# Tuning a minibinder against a VOC family protein

The target is a VOC (vicinal oxygen chelate) family protein from Micrococcales, possibly a single domain of it, and the binder is a 90-residue miniprotein.

Target sequence: MSISSVPSSRTALLRDMHHVGYVVDDLEAAVAAAVRTTGAGPFFYSEHVQLGEVTSGGAPATFDHSSAIGQLGDTRVEFMVVHDSAPRTVSENMATPRTPALHHIAWAVDDWDLVVGTLEREGAPSYMQARFGTMHTSYHDATHLFGHHVEVHHRTPDFEAFFNMVRDASLHWDGSDSFRALAL

Starting binder: MKILYVNLKNLKPGKTGYLEIDDKGNIYAKGYKLEEIPKDLIEALLEVQKKLKDEKELKEFLKNPKEYIEKNYGLKIPEEVSFIVYETRR

Modelled complex:
């Protein structure tokens, strides 16, 4: 019996769902509600997240938002407050008829170009790409495919280390200090 | 208070774990016993933790934590060891 080593583009597709992202009006209130109802957390947050290399349509852009992320079982939950963007299409793609609202599911991927290119060919081109420290992300309006937006995170050692910290904080956590500021 | 989280993946080959160091110098360890971690590394991390209350030092540390420790304390930090700083309420 031999094990096939033939590469397949299927292994580079959206396979590893990572977290669910919600747009909200108030991070701390959303975190408190999540802690009370699901036991998610603790949450790590940044106000006015310092993104690098922000682009939209390949051109320089800005996206001003605040974010909190916490562990929930084997996945993670993110809350975002959207403040502003340039061009406005970035923040308009984050808009929902009401808040709080589910906005996106994020995937961690190994072959960034293949996944982003696949989403583009399926009619969901990126409307924003950015770097959070060394972690790269891309946002796609995939509502015609899935009913929600898609965020693509490049799986790197730094990405894994950050989210390992988020998970580690949840183990044996007693529910106190649920809203913790990142110094990134 | 600021917490220094240290991912200790492959500090010993094939072994994973982490440290958390609070601003009073208390150390929580998972996956490793403290005796398994080099003393000079523990001492350096305790000194880094003390410096994190200084905003200039914090910014310098966050630029490249491995380089900061290697330069200031003369250590070689394994590739997969990494550092995060976060704040909690007391």
């Amino acid at each position: 019996m031999s094990i096939s080593s033939v590469p397949s583009s299927r292994t580079a597709l959206l396979r590893d769902m990572h977290h669910v992202g919600y747009v909200v009006d108030d991070l701390e209130a959303a975190v408190a509600a999540a802690v009370r109802t699901t036991g998610a957390g603790p949450f790590f947050y940044s106000e006015h997240v310092q993104l690098g290399e922000v682009t939209s349509g390949g051109a320089p852009a800005t996206f001003d938002h605040s974010s909190a992320i916490g562990q929930l079982g084997d996945t993670r939950v993110e809350f975002m407050v959207v403040h502003d963007s340039a061009p406005r299409t970035v923040s308009e793609n984050m808009a929902t008829p009401r808040t709080p609202a589910l906005h996106h599911i994020a995937w961690a991927v190994d072959d960034w170009d293949l996944v982003v290119g696949t989403l583009e060919r399926e009619g969901a081109p990126s409307y924003m790409q950015a770097r959070f420290g060394t972690m790269h992300t891309s946002y796609h309006d995939a509502t015609h495919l899935f009913g929600h937006h898609v965020e693509v995170h490049h799986r790197t050692p730094d990405f894994e280390a950050f989210f390992n910290m988020v998970r580690d904080a949840s183990l044996h956590w007693d529910g106190s200090d649920s809203f913790r500021a990142l110094a990134l | 208070m600021k917490i220094l989280y240290v991912n200790l993946k492959n500090l010993k080959p094939g072994k994973t774990g982490y440290l958390e160091i609070d601003d009073k110098g208390n150390i929580y360890a998972k996956g490793y016993k403290l005796e398994e971690i080099p003393k000079d590394l523990i001492e350096a991390l305790l000194e880094v933790q003390k410096k994190l209350k200084d905003e200039k030092e914090l910014k310098e540390f966050l630029k490249n934590p491995k380089e900061y420790i290697e330069k200031n304390y003369g250590l070689k930090i394994p590739e997969e060891v990494s550092f995060i700083v976060y704040e909690t309420r007391r």

The site combines a target helix carrying F162, M165 and D168, a strand containing F44, and the C-terminal stretch from D177 to L184. The binder's fourth strand pairs backbone to backbone with target A181 and A183, while its first two strands meet the helix.

All structures and outcomes here are computed, so what I say about binding is prediction with no measured affinity behind it. Each round modifies the best design so far, which I call the template.

## Round 1: V85I + T88S

Binder V85 packs against target A183 and shares a backbone hydrogen bond with it. Binder T88 rests on target D177 and R180.

The pair ranks better and becomes the template. I85 keeps the same contacts, S88 trades packing for a hydrogen bond to D177, and binder E87 now packs on A181, although binder L58 leaves A183. The new hydrogen bond may help, but neither change is tested alone.

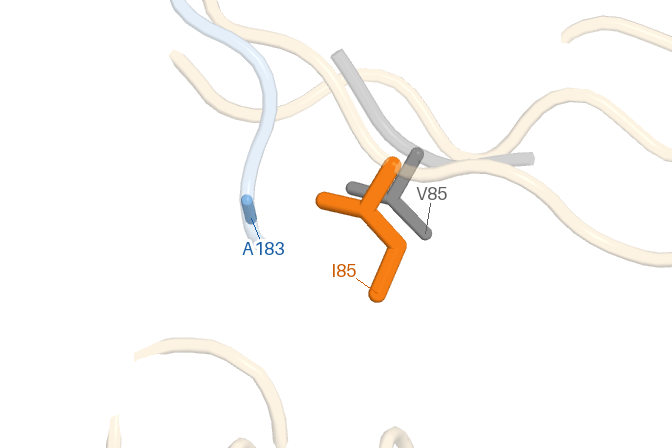
V85I beside target A183, with the old side chain in gray, the new one in orange and the target in blue. Each close-up shows one of several predicted models, with close polar atoms joined by dashes; the text counts only contacts that most of the models share.

## Round 2: Y5Q + I84V

On the binder's first strand, Y5 lies against target M165 and hydrogen-bonds to D168. Binder I84 contacts target F162 and M165.

This variant ranks far worse, and no reliable binding pose emerges. Both changes take nonpolar surface away from M165, which is a plausible cause.

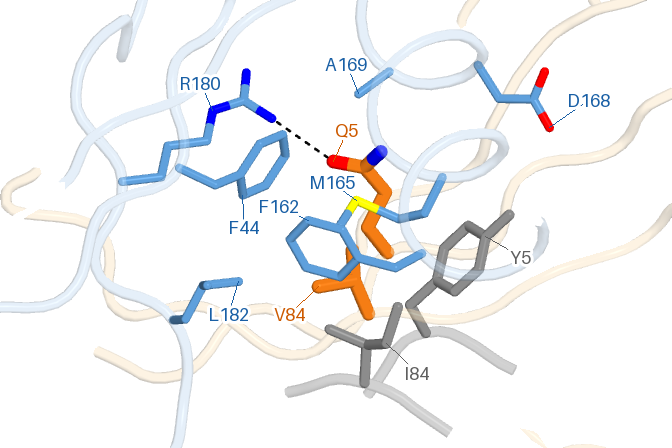
Y5Q and I84V among target residues including F162, M165 and D168.

## Round 3: Y5L + S88K

Binder Y5 again starts on target M165 and D168, while S88 supplies the hydrogen bond to target D177.

The combination is predicted to be very harmful, leaving the binder's placement uncertain. Leucine is hydrophobic but lacks tyrosine's flat ring and hydroxyl, and lysine may be too long to replace serine's close contact. Either could be responsible.

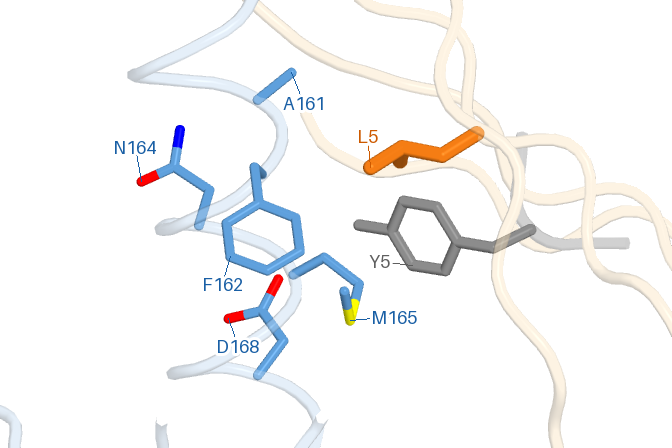
Y5L near target N164, M165 and D168.

## Round 4: Y5V + R89Y

The tyrosine on target M165 and D168 changes along with binder R89, a loop residue whose backbone hydrogen-bonds to target D177.

The result ranks far below the template, with no trustworthy pose. Valine probably covers too little of the helix, and losing arginine also removes a positive charge near an acidic residue.

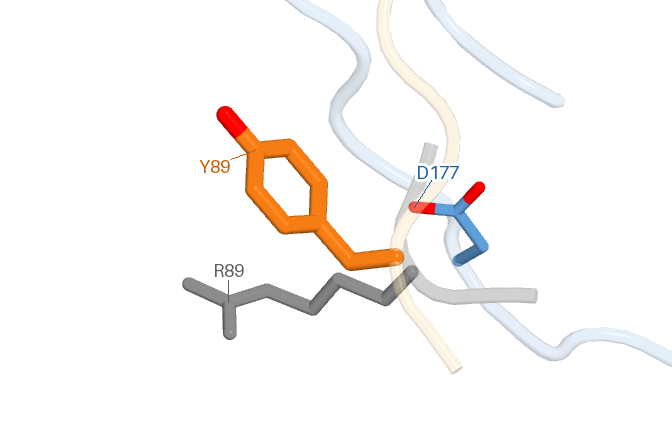
R89Y next to target D177.

## Round 5: Y5W + I84Q

These are the binder positions from round 2: Y5 touches target M165 and D168, and I84 touches F162 and M165.

Together the changes are predicted to destabilize the complex strongly. W5 packs on M165 and D168 without the old hydrogen bond, Q84 still reaches F162 and M165, and binder Y86 loses M165. I suspect the cost of putting a polar amide against nonpolar side chains, though this round cannot separate the two changes.

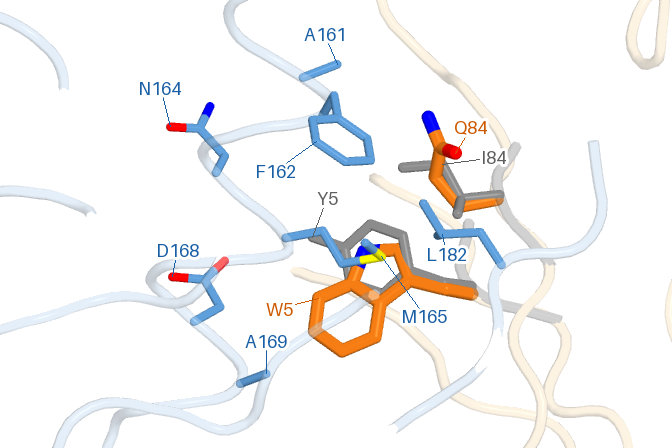
Y5W and I84Q around target F162, M165 and D168.

## Round 6: Y5W + N7E

Binder Y5, on target M165 and D168, now changes together with its strand neighbor N7, which only grazes target A161.

This pair is predicted to stabilize the complex, and both changes enter the template. W5 spreads across A161, N164 and M165, while E7 packs on A161 and hydrogen-bonds to N164. Binder K9 and K30 gain salt bridges to target E160 and D168 respectively, and L58 returns to A183.

The binder seems to sit more fully along the helix. Since Y5W also appears in round 5, the contrast suggests that I84Q hurts, that N7E helps, or both.

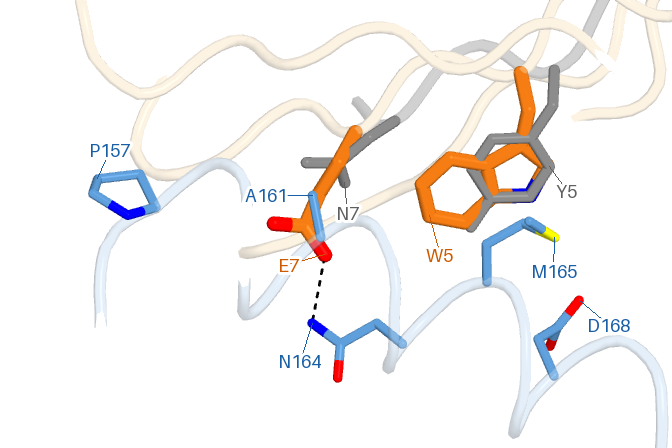
Y5W and N7E along target A161, N164, M165 and D168.

## Round 7: L62V + I84T

L62, on the binder's second helix, covers target A183 and L184. Binder I84 currently touches target A161, F162 and M165.

The variant ranks far worse and cannot be placed with confidence. Both side chains shrink and threonine adds polarity, so two hydrophobic patches may loosen at once.

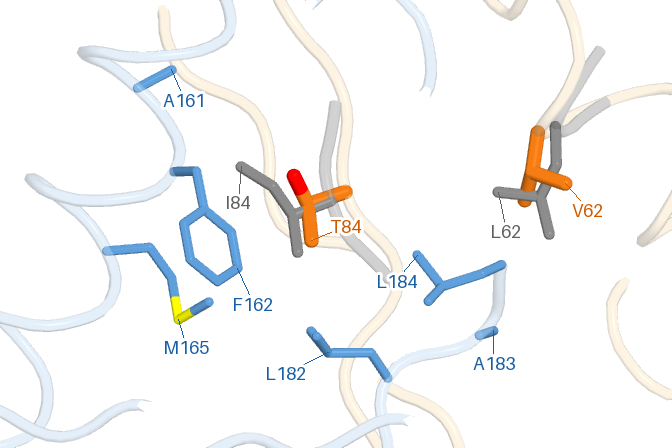
L62V and I84T laid onto the earlier design's pose, near target F162, M165, A183 and L184.

## Round 8: S82F

Binder S82, on the fourth strand, touches target D158 and hydrogen-bonds to it.

On its own this change is predicted to be helpful, so it joins the template. F82 packs on P157, D158 and A161, while binder W5 and I84 give up A161. A ring covering this end of the helix, proline included, is apparently worth more than serine's hydrogen bond.

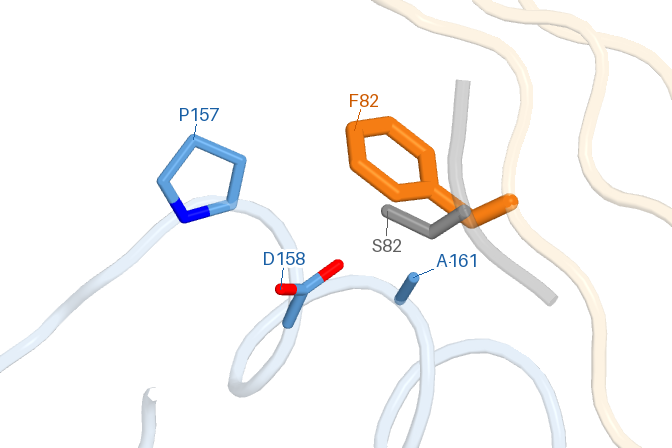
S82F against target P157, D158 and A161.

## Round 9: L62E + E87D

Binder L62 lies on target A183 and L184. Binder E87 packs on target A181 and pairs with its backbone.

The prediction is a large destabilization. D87 retains the A181 contacts, but E62 touches only A183. Placing a charge on a nonpolar patch and losing L184 is the likelier explanation, although the shorter acid at 87 could contribute.

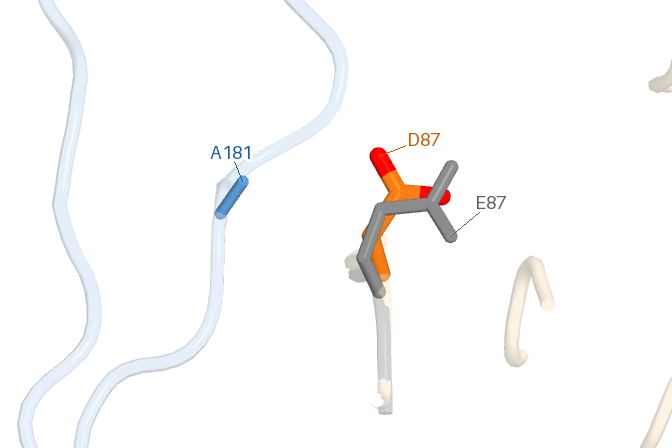
E87D beside target A181.

## Round 10: E7I + E87Q

Binder E7 contacts target A161 and hydrogen-bonds to N164, and binder E87 pairs with target A181.

The design falls far behind the template and has no dependable pose. Isoleucine cannot make the side-chain hydrogen bond to N164. Glutamine should still allow backbone pairing, but both changes remove a negative charge, so the cause stays open.

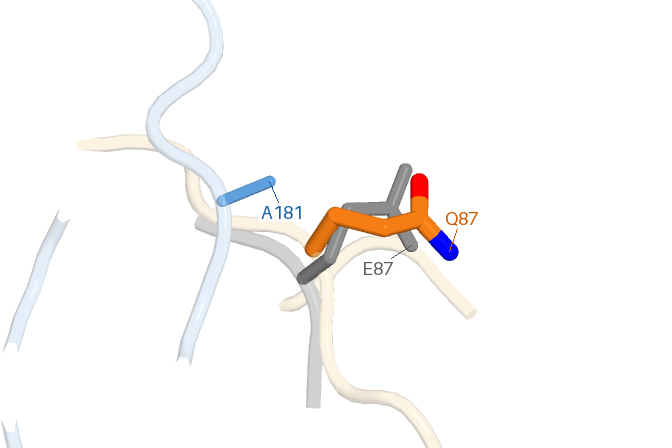
E87Q next to target A181.

## Round 11: Y18R + E87Y

Y18, on the binder's second strand, now rests against target N164. E87 has its packing and backbone bond with target A181.

This ranks far worse, and the binder shifts. R18 only brushes M165, and Y87 keeps the backbone bond without the packing. Binder W5 leaves N164 and M165 for R180, E7 loses A161, K9 forms a salt bridge with D158, and L62 reaches A181. These new contacts apparently cannot replace the original fit on the helix.

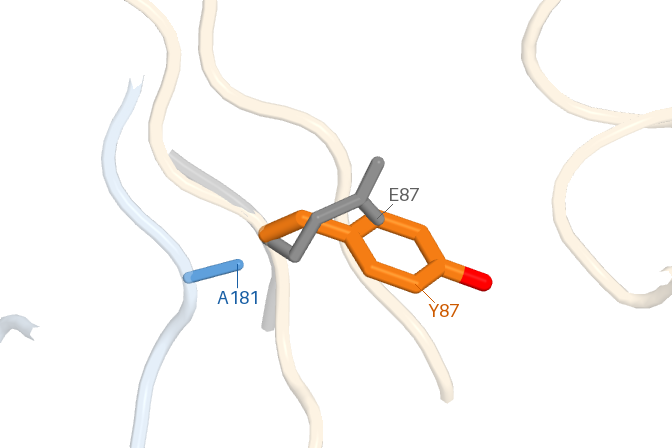
E87Y alongside target A181.

## Round 12: I84V + Y86S

Binder I84 sits on target F162 and M165, and binder Y86 contacts target F44, M165, R180 and L182.

The pair is predicted to be severely harmful, with no convincing pose. Trimming both side chains probably hollows out the hydrophobic center of the interface.

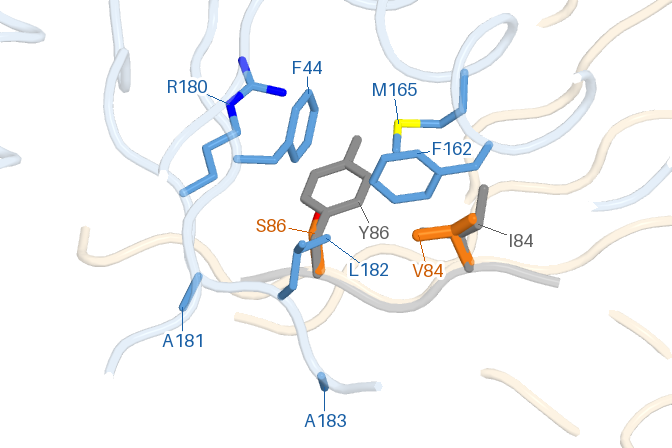
I84V and Y86S among target F44, F162, M165, R180 and L182.

## Round 13: K30H + E87L

K30, on the binder's third strand, forms a salt bridge with target D168, while E87 lies along target A181.

The ranking is far worse, and the binding mode is unresolved. Histidine is shorter than lysine and mostly neutral, so it would probably lose the bridge. Leucine's share of the effect is unknown.

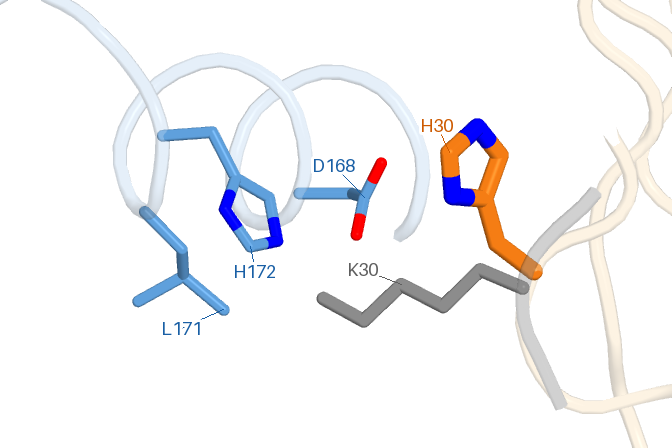
K30H laid onto the earlier design's pose, near target D168, L171 and H172.

## Round 14: E7R + R89Y

Binder E7 touches target A161 and hydrogen-bonds to N164. Binder R89 packs on target D177 and bonds to it through the backbone.

These changes are predicted to destabilize the complex greatly, and no clear pose results. Arginine reverses the charge at 7 and cannot accept a hydrogen bond as glutamate does. R89Y also appears in round 4, so it remains a suspect too.

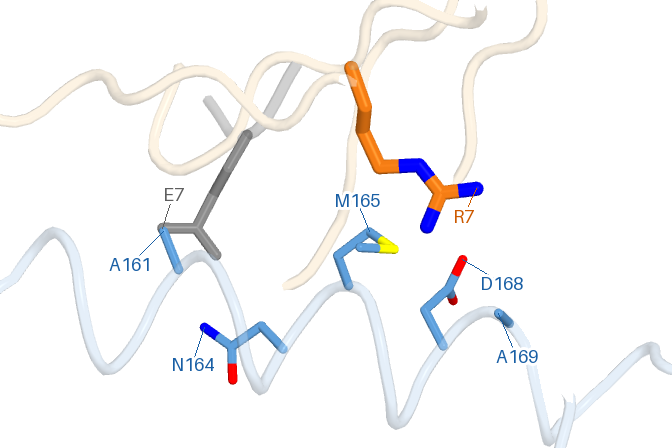
E7R laid onto the earlier design's pose, near target A161, N164 and M165.

## Round 15: K30N + Y86L

Binder K30 provides the salt bridge to target D168, and Y86 nestles among target F44, M165, R180 and L182.

The variant ranks much worse, without a credible pose. Asparagine has no charge to offer, and leucine probably cannot fill the space of an aromatic ring.

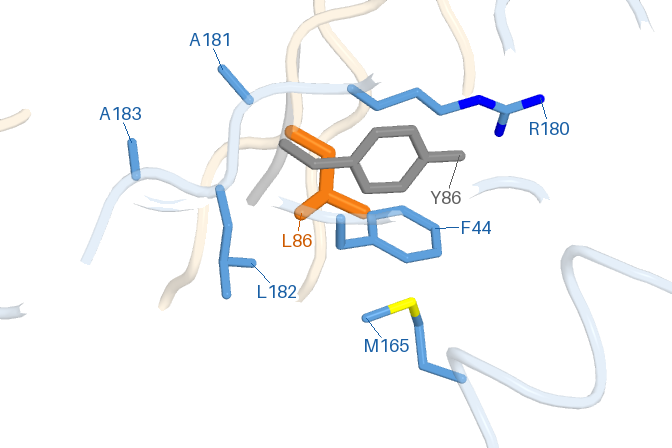
Y86L surrounded by target F44, M165, R180 and L182.

## Round 16: K30Q

Here binder K30, the partner of target D168, changes alone.

The change is predicted to be harmful. Q30 makes only marginal contact with D168. Binder R89 gains a salt bridge to target E28 and binder R90 packs on D177, but these do not appear to compensate. This is the cleanest evidence that position 30 benefits from a positive charge.

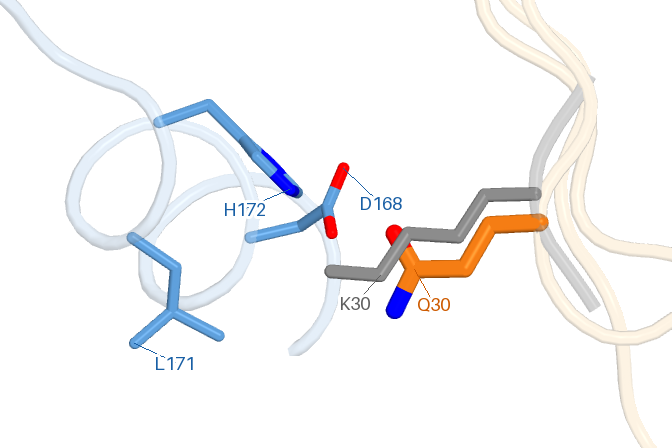
K30Q near target D168, L171 and H172.

## Round 17: Y18T + E87R

Binder Y18 packs against target N164, and binder E87 against target A181, whose backbone it also binds.

The pair ranks worse. T18 hardly reaches the target, just skimming D168, whereas R87 preserves the A181 contacts and binder W5 regains A161. That points toward the lost ring at 18, though the charge reversal may also matter.

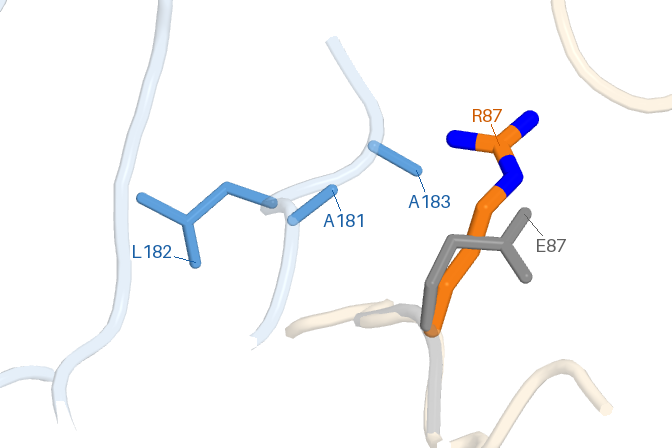
E87R beside target A181, L182 and A183.

## Round 18: W5F

Binder W5 lies across target N164 and M165.

This single change is predicted to destabilize the complex. F5 keeps M165 but loses N164, which suggests that the smaller ring cannot span both.

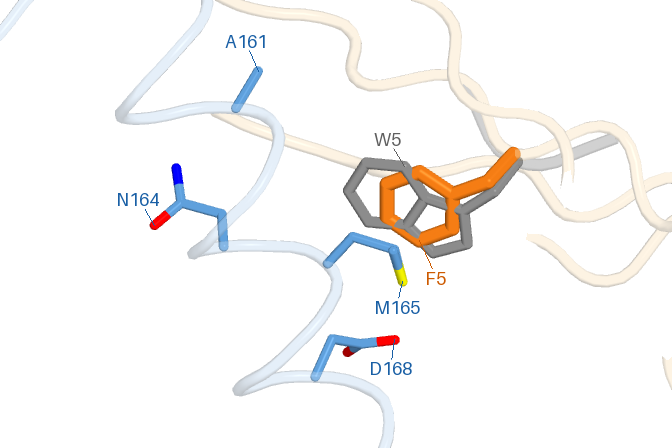
W5F facing target A161, N164, M165 and D168.

## What this target wants

The best design is the template from round 8, carrying Y5W + N7E + S82F + V85I + T88S. It ranks far better than the starting binder, and its interface is predicted with confidence.

Final binder: MKILWVELKNLKPGKTGYLEIDDKGNIYAKGYKLEEIPKDLIEALLEVQKKLKDEKELKEFLKNPKEYIEKNYGLKIPEEVFFIIYESRR

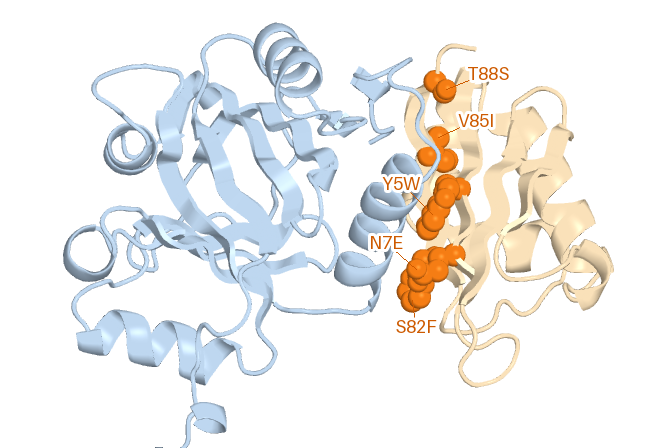
The final complex, with the target in pale blue, the binder in pale orange and side chains that differ from the start as orange spheres.

The predictions favor broad coverage of the target helix. That means tryptophan at binder position 5 over N164 and M165, and phenylalanine at 82 over P157, D158 and A161. Around them they favor lysine at 30 facing D168. Single changes support these three choices. Glutamate at 7 and tyrosine at 18, both on target N164, and the bridge from binder K9 to target E160 complete this face, with less direct support.

At the center, the favored designs keep binder I84 on target F162 and M165, and binder Y86 among F44, M165, R180 and L182. Along the target's tail they keep the backbone pairing of binder I85 and E87, with L58 and L62 covering A183, L62 reaching L184, and S88 and R89 holding D177.

The predictions argue against a smaller side chain at 5 or a neutral one at 30. Smaller or polar residues at 62, 84 and 86 also look unfavorable, as do replacements at 7, 18, 87 and 89, but that evidence comes entirely from paired changes.